# Tuning a minibinder against a spirochete CRP

The starting design was a 64-residue minibinder, two helices joined by a loop, set against a helix and neighboring strands of the cAMP-activated global transcriptional regulator CRP from unclassified Spirochaetota. All structures and binding outcomes here were computed, not measured.

Target sequence: MNLKKRKIEKLIPIIKEKIKEISFFEEYQNDEAILKQIIDLCELKTFKKGQTLIKEGDTGDELFIIINGTIDILKNTLQNQTYLVTTLSAENGGVYVGELALIDEDRRSATVVAKSQCHCLVLKRDDFVKFGDQHPSIGLHITRSIARQLSQKLRKTNTDVITLFSALVEEISSES

Starting design: HETGEEWVERVKRKLEKKLADFLKRKAEESSGGDASFLTTLHEKAEQFLVALHAYFVEQARRAQ

This is the structural model for those sequences.
């Protein structure tokens, strides 16, 4: 008997709440049958405080949805110093990492560490692709939602880079 | 009086501080789905600082 399936069923009320908060599933937030199918694709994993979910530099094929707990996002600088990029808590809603893995091979750009014990739904790219092949309309809509979010974030990133560049140039100019 | 190498290191430290402050502010504004874009922003900013540092090191060498 599959223990992973039994664990997911015991947590289903919390999982249903949290999966509705994931931005690229929002089109289906009122479709319990589709949300259940997506949940059934996932494996439930538990990480103890201090355990690594994603290591910077690894190639990954998994999306992590944080059902409860808190994670730290860490990045190494080119000078081998570690920066805390941000801290994310499932208590504050829709927390996920590694969504690019659903689209292509994702060389992980940051390290993700459990700051507290975390329960996560883990979705593998191959399972998502196979699901989309079996349910083409759902697969297309989710993929389009991810693409829209990537497009919006790309434009925001470009703007933020320009803003940062302008601020750094202004700082250099004040060093007359 | 400050050498060209000392100037480059002082400016580098100032730019690193400004970068860190900017990224901290962006992290405080972010939501649960923004991790990949915050890490991309950090990566692009660091690549830019490396390029600027290399440029200023070369300019200081050409001056003397």
């Amino acid at each position: 008997m599959n223990l992973k399936k039994r664990k997911i069923e015991k947590l289903i009320p919390i999982i249903k709440e949290k999966i509705k908060e994931i931005s690229f599933f929002e089109e289906y937030q009122n479709d319990e049958a589709i949300l259940k199918q997506i949940i059934d694709l996932c494996e439930l994993k538990t990480f103890k405080k201090g355990q690594t979910l994603i290591k910077e530099g690894d190639t990954g094929d998994e999306l992590f949805i944080i059902i409860n707990g808190t994670i730290d996002i860490l990045k190494n600088t080119l000078q081998n110093q570690t920066y805390l990029v941000t801290t994310l808590s499932a208590e504050n809603g829709g927390v996920y990492v590694g969504e690019l893995a659903l689209i292509d091979e994702d060389r992980r750009s940051a390290t993700v560490v459990a700051k507290s014990q975390c329960h996560c739904l883990v979705l593998k790219r191959d399972d998502f692709v196979k699901f989309g092949d079996q349910h083409p309309s759902i697969g297309l809509h989710i993929t389009r939602s991810i693409a829209r979010q990537l497009s919006q974030k790309l434009r925001k990133t470009n703007t933020d880079v320009i803003t940062l560049f302008s601020a750094l140039v202004e700082e250099i100019s004040s060093e007359s | 009086h400050e050498t060209g190498e000392e100037w480059v290191e002082r400016v580098k430290r100032k730019l690193e501080k400004k970068l860190a402050d900017f990224l901290k502010r962006k992290a405080e504004e972010s939501s649960g789905g923004d991790a990949s874009f915050l890490t991309t922003l950090h990566e692009k900013a660091e690549q830019f600082l490396v390029a600027l540092h290399a440029y200023f090191v070369e300019q200081a060498r050409r001056a003397q």

The binder's first helix followed the target helix, with Leu15, Leu19 and Phe22 covering the stretch from Asp160 to Ile172. Salt bridges flanked this strip, from Arg10 and Lys14 to target Glu175 and from Lys26 to target Asp160. The second helix touched both the target helix and the strands. Below, residues numbered up to 64 belong to the binder, and higher numbers to the target.

## Lysine 26 to valine, glutamate 43 to glutamine

In the variant carrying these mutations, the predicted interaction with the target was weakened. No reliable pose emerged, but valine could not have kept Lys26's salt bridge to Asp160, and glutamine removed a negative charge beside Lys75. Lost charge pairing was a plausible cause.

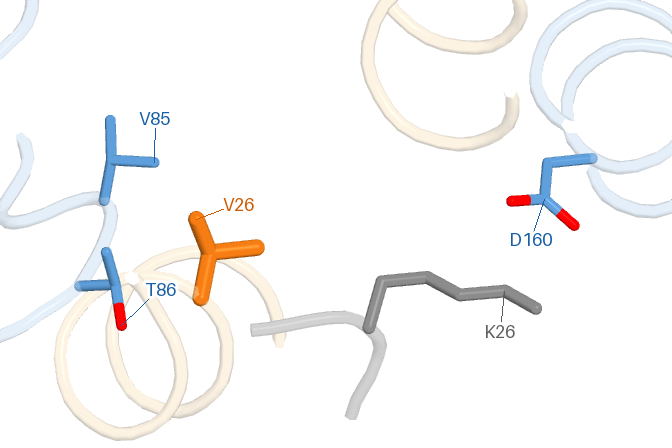
Lysine 26 to valine, overlaid on the earlier pose near target Asp160, with the old side chain gray, the new orange and target residues blue. Only one of the repeated predictions is pictured each time, with dashes for its possible hydrogen bonds; the text counts only contacts that most of the models share.

## Leucine 19 to tyrosine, alanine 35 to leucine

With this pair, affinity was expected to decrease. Leu19 had rested on Leu164, and Ala35 on Ile73. Either larger side chain may have crowded its site, though the complex was too uncertain to tell.

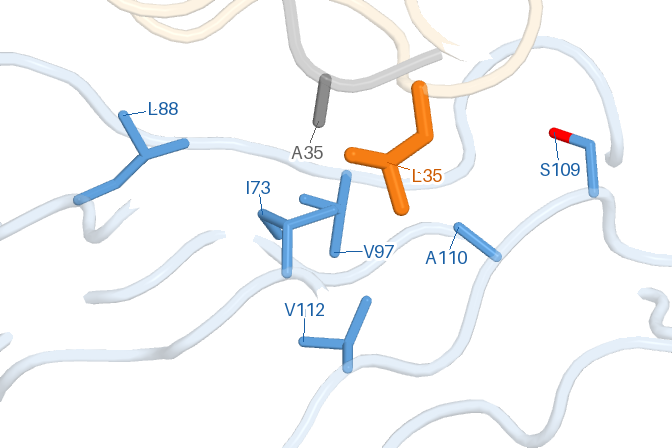
Alanine 35 to leucine, near target Ile73, Leu88 and Val97.

## Glutamate 16 to arginine, serine 31 to proline

When these mutations entered the running best, modelled binding declined. Glu16 had made no stable target contact, and Ser31 had only grazed Leu88, so lost contacts explained little. Proline may have constrained the loop, but no dependable pose showed this.

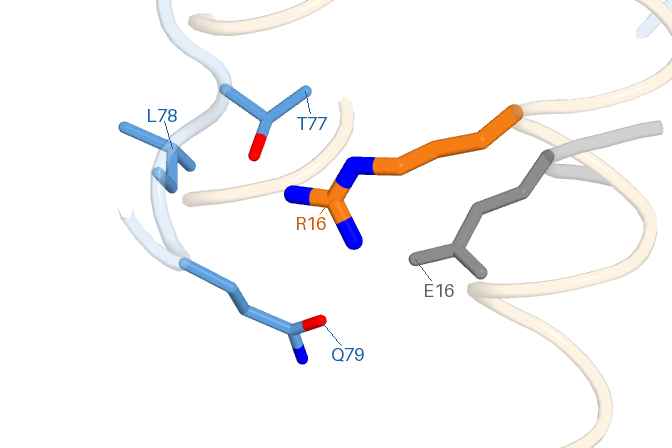
Glutamate 16 to arginine, with target Thr77, Leu78 and Gln79.

## Alanine 35 to tyrosine, leucine 41 to valine

In this candidate, the predicted interaction was preserved. Tyr35 reached beyond Ile73 to Val97 and Ala110, while the shorter Val41 kept Val161 but lost Asp160. Elsewhere, Trp7 gained contact with Glu175, and hydrogen bonds to Tyr96 and Glu99 disappeared. Gains and losses apparently balanced, and neither mutation was kept.

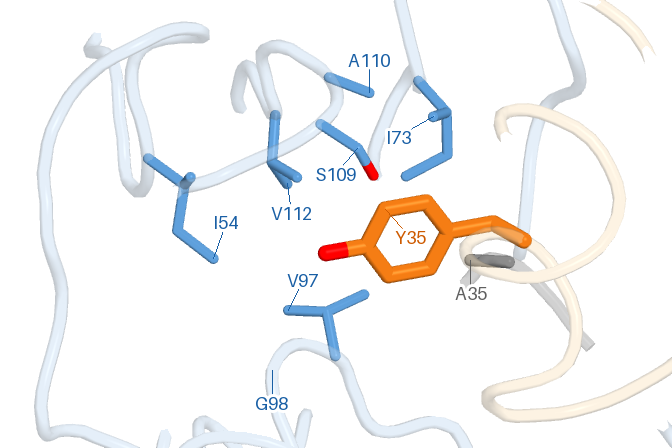
Alanine 35 to tyrosine, among target Ile73, Val97 and Ala110.

## Leucine 49 to asparagine

With asparagine here, affinity was expected to stay put. Leu49 had only brushed Leu168, and Asn49 made no lasting contact, suggesting that this second-helix position contributed little. The starting design remained the running best.

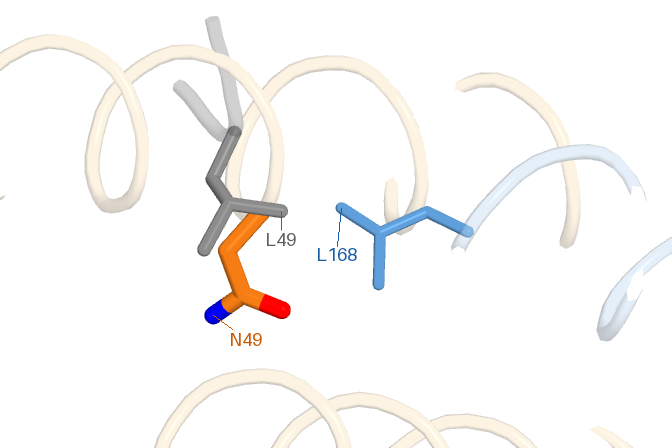
Leucine 49 to asparagine, near target Leu168.

## Leucine 15 to phenylalanine, alanine 45 to leucine

When both were introduced, computed binding declined, and the binder could not be placed with confidence. Leu15 had nestled among Leu168, Glu171 and Ile172, while Ala45 had lightly touched Leu164. Added bulk may have fitted poorly against the target helix.

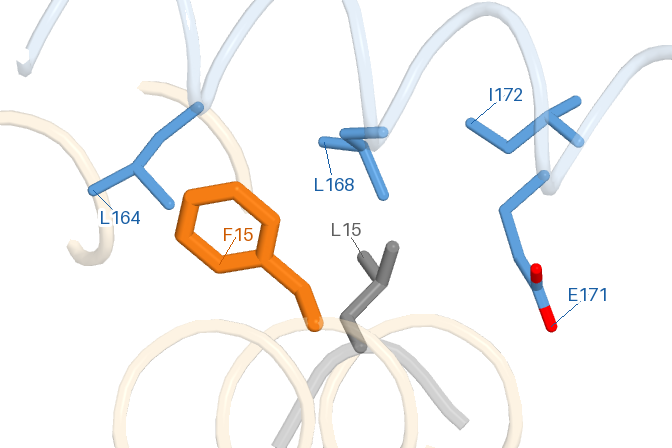
Leucine 15 to phenylalanine, near target Leu168, Glu171 and Ile172.

## Lysine 12 to serine, glutamate 46 to methionine

In this variant, the modelled interaction was weakened and the pose uncertain. Lys12 had scarcely reached Gln79, whereas Glu46 had lain against Thr77 and Leu78, hydrogen bonding to the latter's backbone. Methionine could not replace that bond, but serine may also have destabilized the first helix.

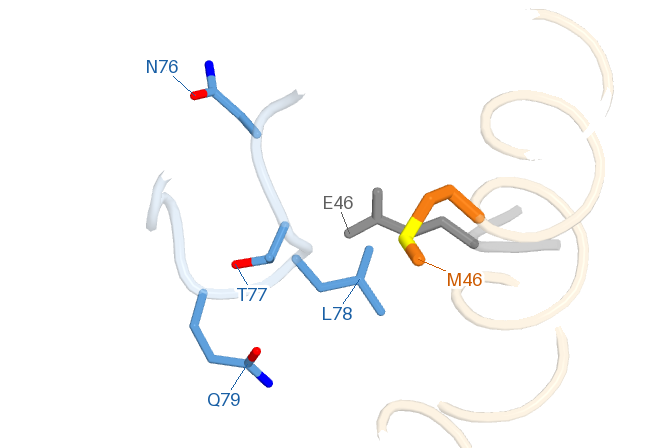
Glutamate 46 to methionine, beside target Thr77 and Leu78.

## Aspartate 34 to histidine

After this loop mutation, affinity was predicted to fall. Asp34 had formed a salt bridge with Lys153, which a mostly neutral histidine would not reproduce. That loss or a change in loop shape may have mattered, but no trustworthy pose distinguished them.

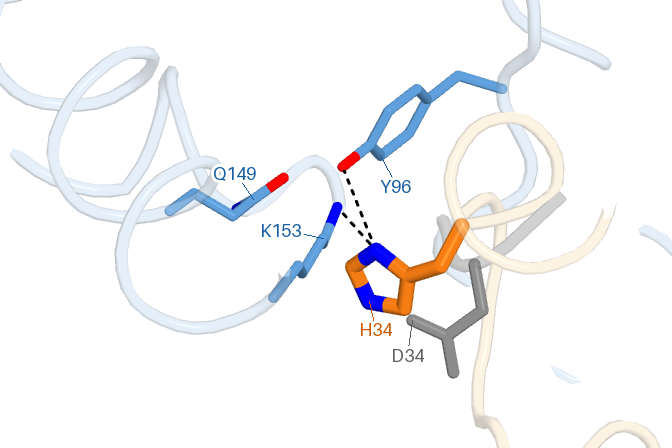
Aspartate 34 to histidine, near target Tyr96 and Lys153.

## Glutamate 16 to tyrosine, phenylalanine 22 to aspartate

When this pair was introduced, predicted binding declined, leaving no well-defined pose. Unlike Glu16, Phe22 had sat in the interface, covering Asp160, Thr163 and Leu164. Replacing its ring with a negative charge near Asp160 was the likelier cause.

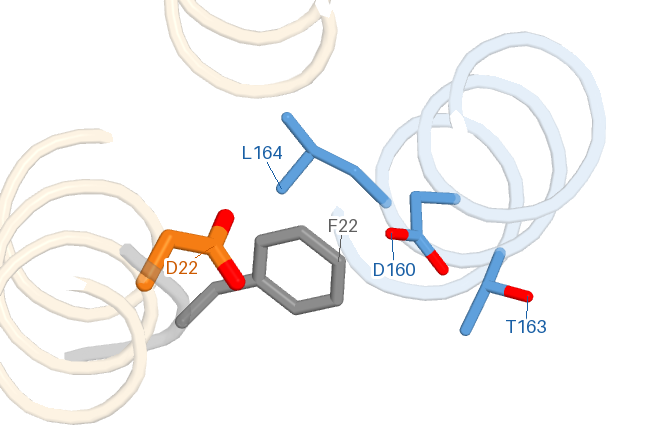
Phenylalanine 22 to aspartate, overlaid on the earlier pose beside target Asp160, Thr163 and Leu164.

## Phenylalanine 37 to tyrosine

In the tyrosine variant, the predicted interaction was greatly strengthened. Phe37, early in the second helix, had leaned on Leu150 and Lys153. Tyr37 lay along Lys153, Lys156 and Thr157 and hydrogen bonded to Asp160. The added hydroxyl probably anchored the ring on this polar patch, outweighing the loss of Asp34's salt bridge and Leu41's contact with Val161. This candidate became the running best.

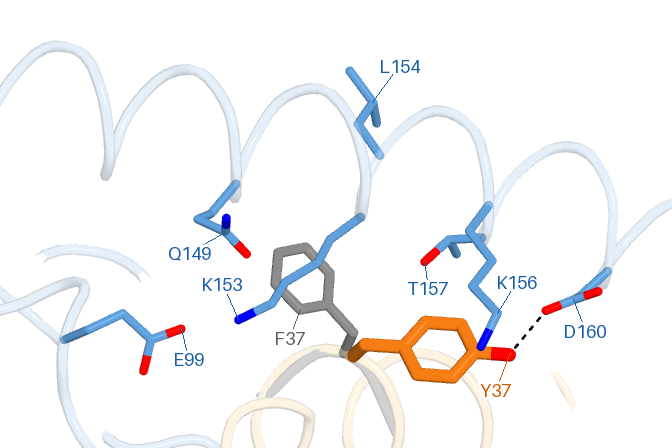
Phenylalanine 37 to tyrosine, among target Lys153, Lys156, Thr157 and Asp160.

## Serine 36 to leucine, phenylalanine 48 to isoleucine

With these mutations, affinity was expected to increase sharply. Leu36 traded serine's hydrogen bond to Glu99 for packing against Glu99 and Leu100. Ile48 met Phe165, whereas Phe48 had held no steady contact in the running best. Although Leu19 loosened from Leu164, better nonpolar fit at either site could explain the gain. Both were carried forward.

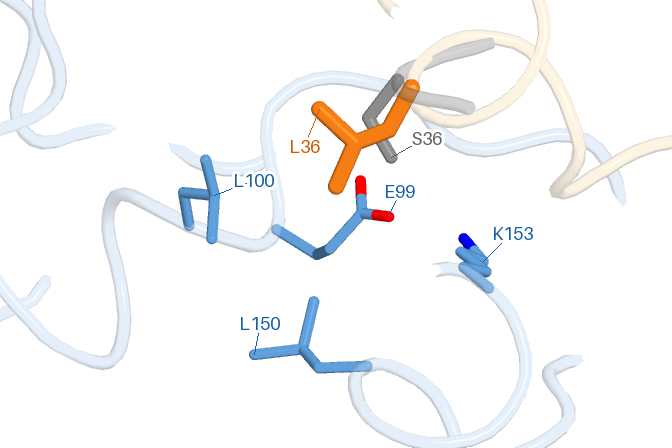
Serine 36 to leucine, beside target Glu99 and Leu100.

## Leucine 19 to alanine, threonine 39 to isoleucine

When these entered the running best, modelled binding improved, and both were kept. Position 19 only skimmed Leu164 and Leu168, before and after. Ile39 gave up Val85 and a hydrogen bond to Ser109 but packed against Ile73, Lys75, Ser109 and Ala110. Lys14 and Lys18 also gained salt bridges to Glu171, and Gly33 a backbone hydrogen bond to Gly94, so the benefit may have been spread across the interface.

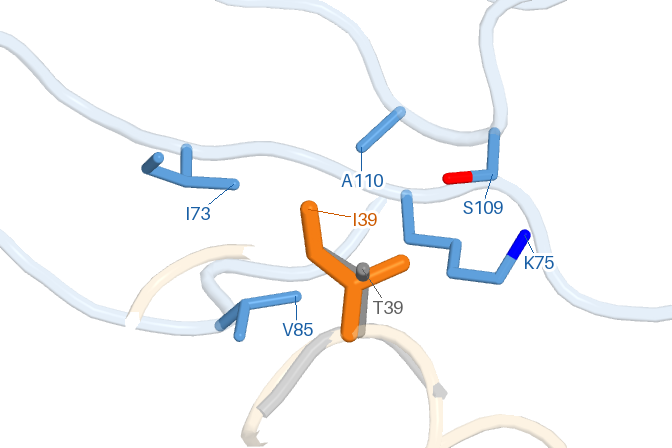
Threonine 39 to isoleucine, among target Ile73, Lys75, Ser109 and Ala110.

## Glutamate 46 to leucine

In this candidate, the computed interaction was preserved. Leu46 exchanged glutamate's contacts with Thr77 and Leu78 for packing against Tyr83, suggesting that nonpolar contact could offset the lost hydrogen bond. Glu46 stayed.

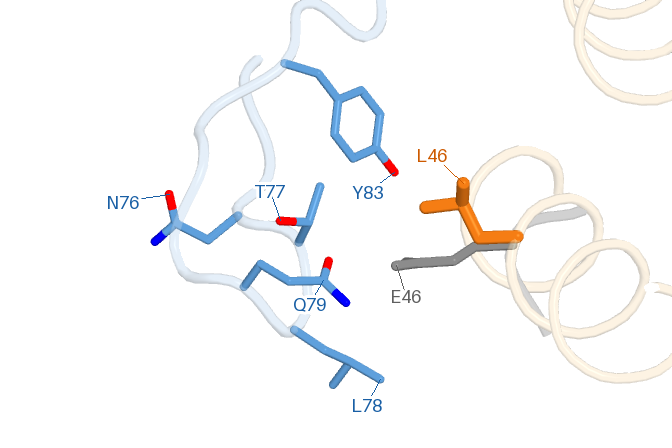
Glutamate 46 to leucine, near target Thr77, Leu78 and Tyr83.

## Isoleucine 39 to threonine, histidine 42 to phenylalanine

With this pair, affinity was expected to stay about level. Thr39 recovered its hydrogen bond to Ser109, while Phe42 kept Tyr83 and swapped Val85 for Lys75. The strands seemed to accept either combination, and the running best was unchanged.

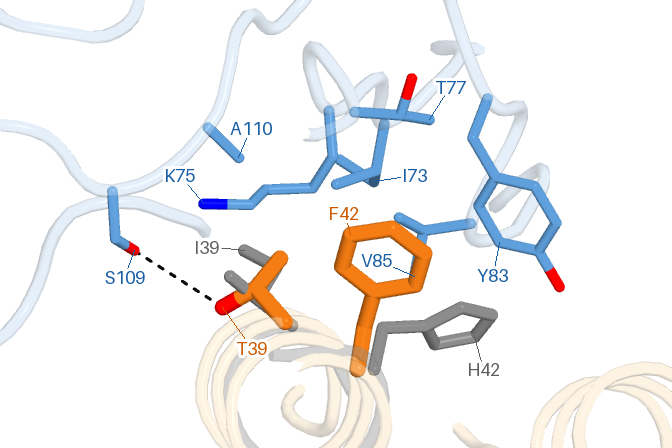
Isoleucine 39 to threonine and histidine 42 to phenylalanine, near target Lys75, Tyr83, Val85 and Ser109.

## Glutamate 43 to tryptophan

When tryptophan was introduced, predicted binding held steady. Trp43 still lay against Lys75 but lacked glutamate's salt bridge, which therefore appeared dispensable. The mutation was not adopted.

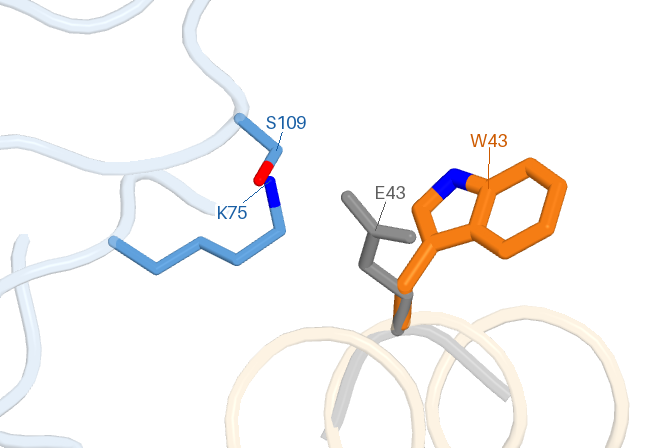
Glutamate 43 to tryptophan, near target Lys75 and Ser109.

## Alanine 35 to tyrosine, leucine 41 to valine, revisited

In this variant, the predicted interaction was weakened, although the same pair had been neutral earlier. Where Ala35 had made only glancing contacts, Tyr35 pressed on Val97 and Glu99 and hydrogen bonded to Gly98 and Glu99. Val41 touched Thr157 instead of Asp160. Meanwhile, Gly32 and Gly33 lost their backbone hydrogen bonds to Tyr96 and Gly94, so the new contacts may have come at the loop's expense.

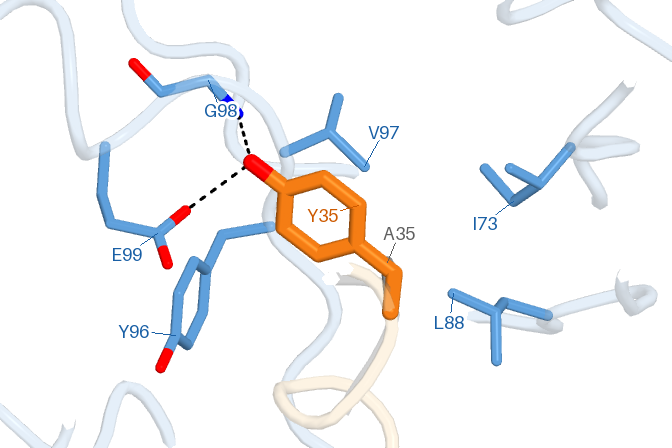
Alanine 35 to tyrosine, near target Tyr96, Val97, Gly98 and Glu99.

## Alanine 35 to glycine, glutamate 43 to leucine

With these mutations, affinity was expected to change little. Gly35 still grazed Ile73, and Leu43 lost the salt bridge, only brushing Lys75 and Tyr83. Neither original side chain seemed essential, but neither mutation was kept.

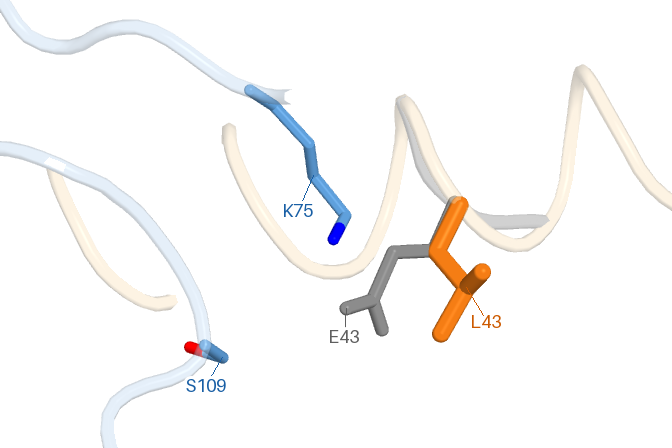
Glutamate 43 to leucine, near target Lys75 and Ser109.

## Tryptophan 7 to phenylalanine, phenylalanine 56 to leucine

When both entered the running best, computed binding improved. Phe7 settled against Glu175, which Trp7 had hardly reached. Leu56 kept the contact with Ile172, and Tyr55 joined it. Lys14 shifted from Glu171 toward Glu175, and Tyr37 lost Lys153. The smaller side chains may have allowed a closer fit around the end of the target helix. Both were kept.

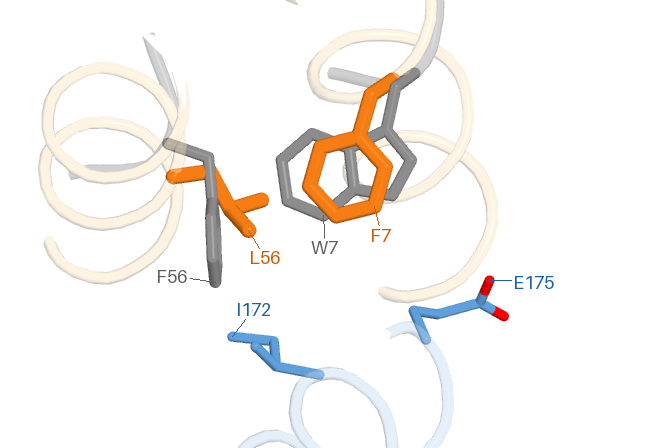
Tryptophan 7 to phenylalanine and phenylalanine 56 to leucine, beside target Ile172 and Glu175.

## The resulting design

The best design overall carried Phe7, Ala19, Leu36, Tyr37, Ile39, Ile48 and Leu56. It had a confidently modelled interface and was predicted to bind far better than the start.

Final design: HETGEEFVERVKRKLEKKAADFLKRKAEESSGGDALYLITLHEKAEQILVALHAYLVEQARRAQ

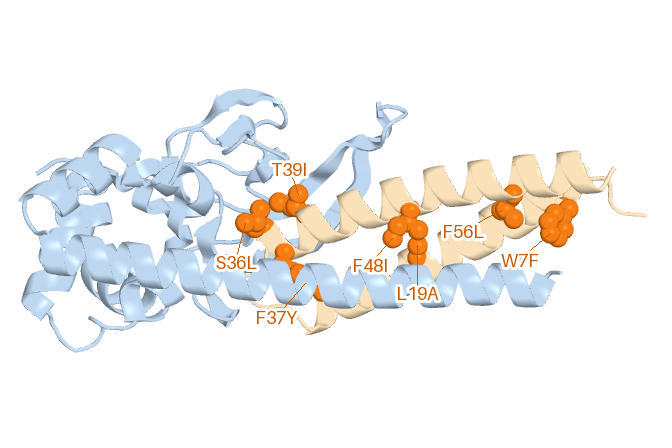
The final complex, with the target pale blue, the binder pale orange and side chains that differ from the start as orange spheres.

## What this target wants from a binder

The predictions most clearly favored tyrosine at position 37, offering a ring for the target helix and a hydroxyl for Asp160. They also favored aliphatic side chains at 36, 39, 48 and 56, facing Leu100, Ile73, Phe165 and Ile172 respectively, along with Phe7 and Ala19, although these arrived in pairs and could not be credited individually. Leu15 and Phe22 supplied nonpolar packing along the target helix, flanked by positive residues at 10, 14 and 26 that paired with its acidic side chains.

Positions 43 and 49 tolerated changes in chemistry, and 46 accepted leucine. The predictions disfavored histidine at 34 in the starting design, as well as pairs of mutations that put proline in the loop, broke its backbone bonds to both Gly94 and Tyr96, enlarged 15 and 45, placed an acid at 22 or removed Lys26. Extra bulk at 35 never accompanied a predicted gain, leaving a small residue the safer choice there.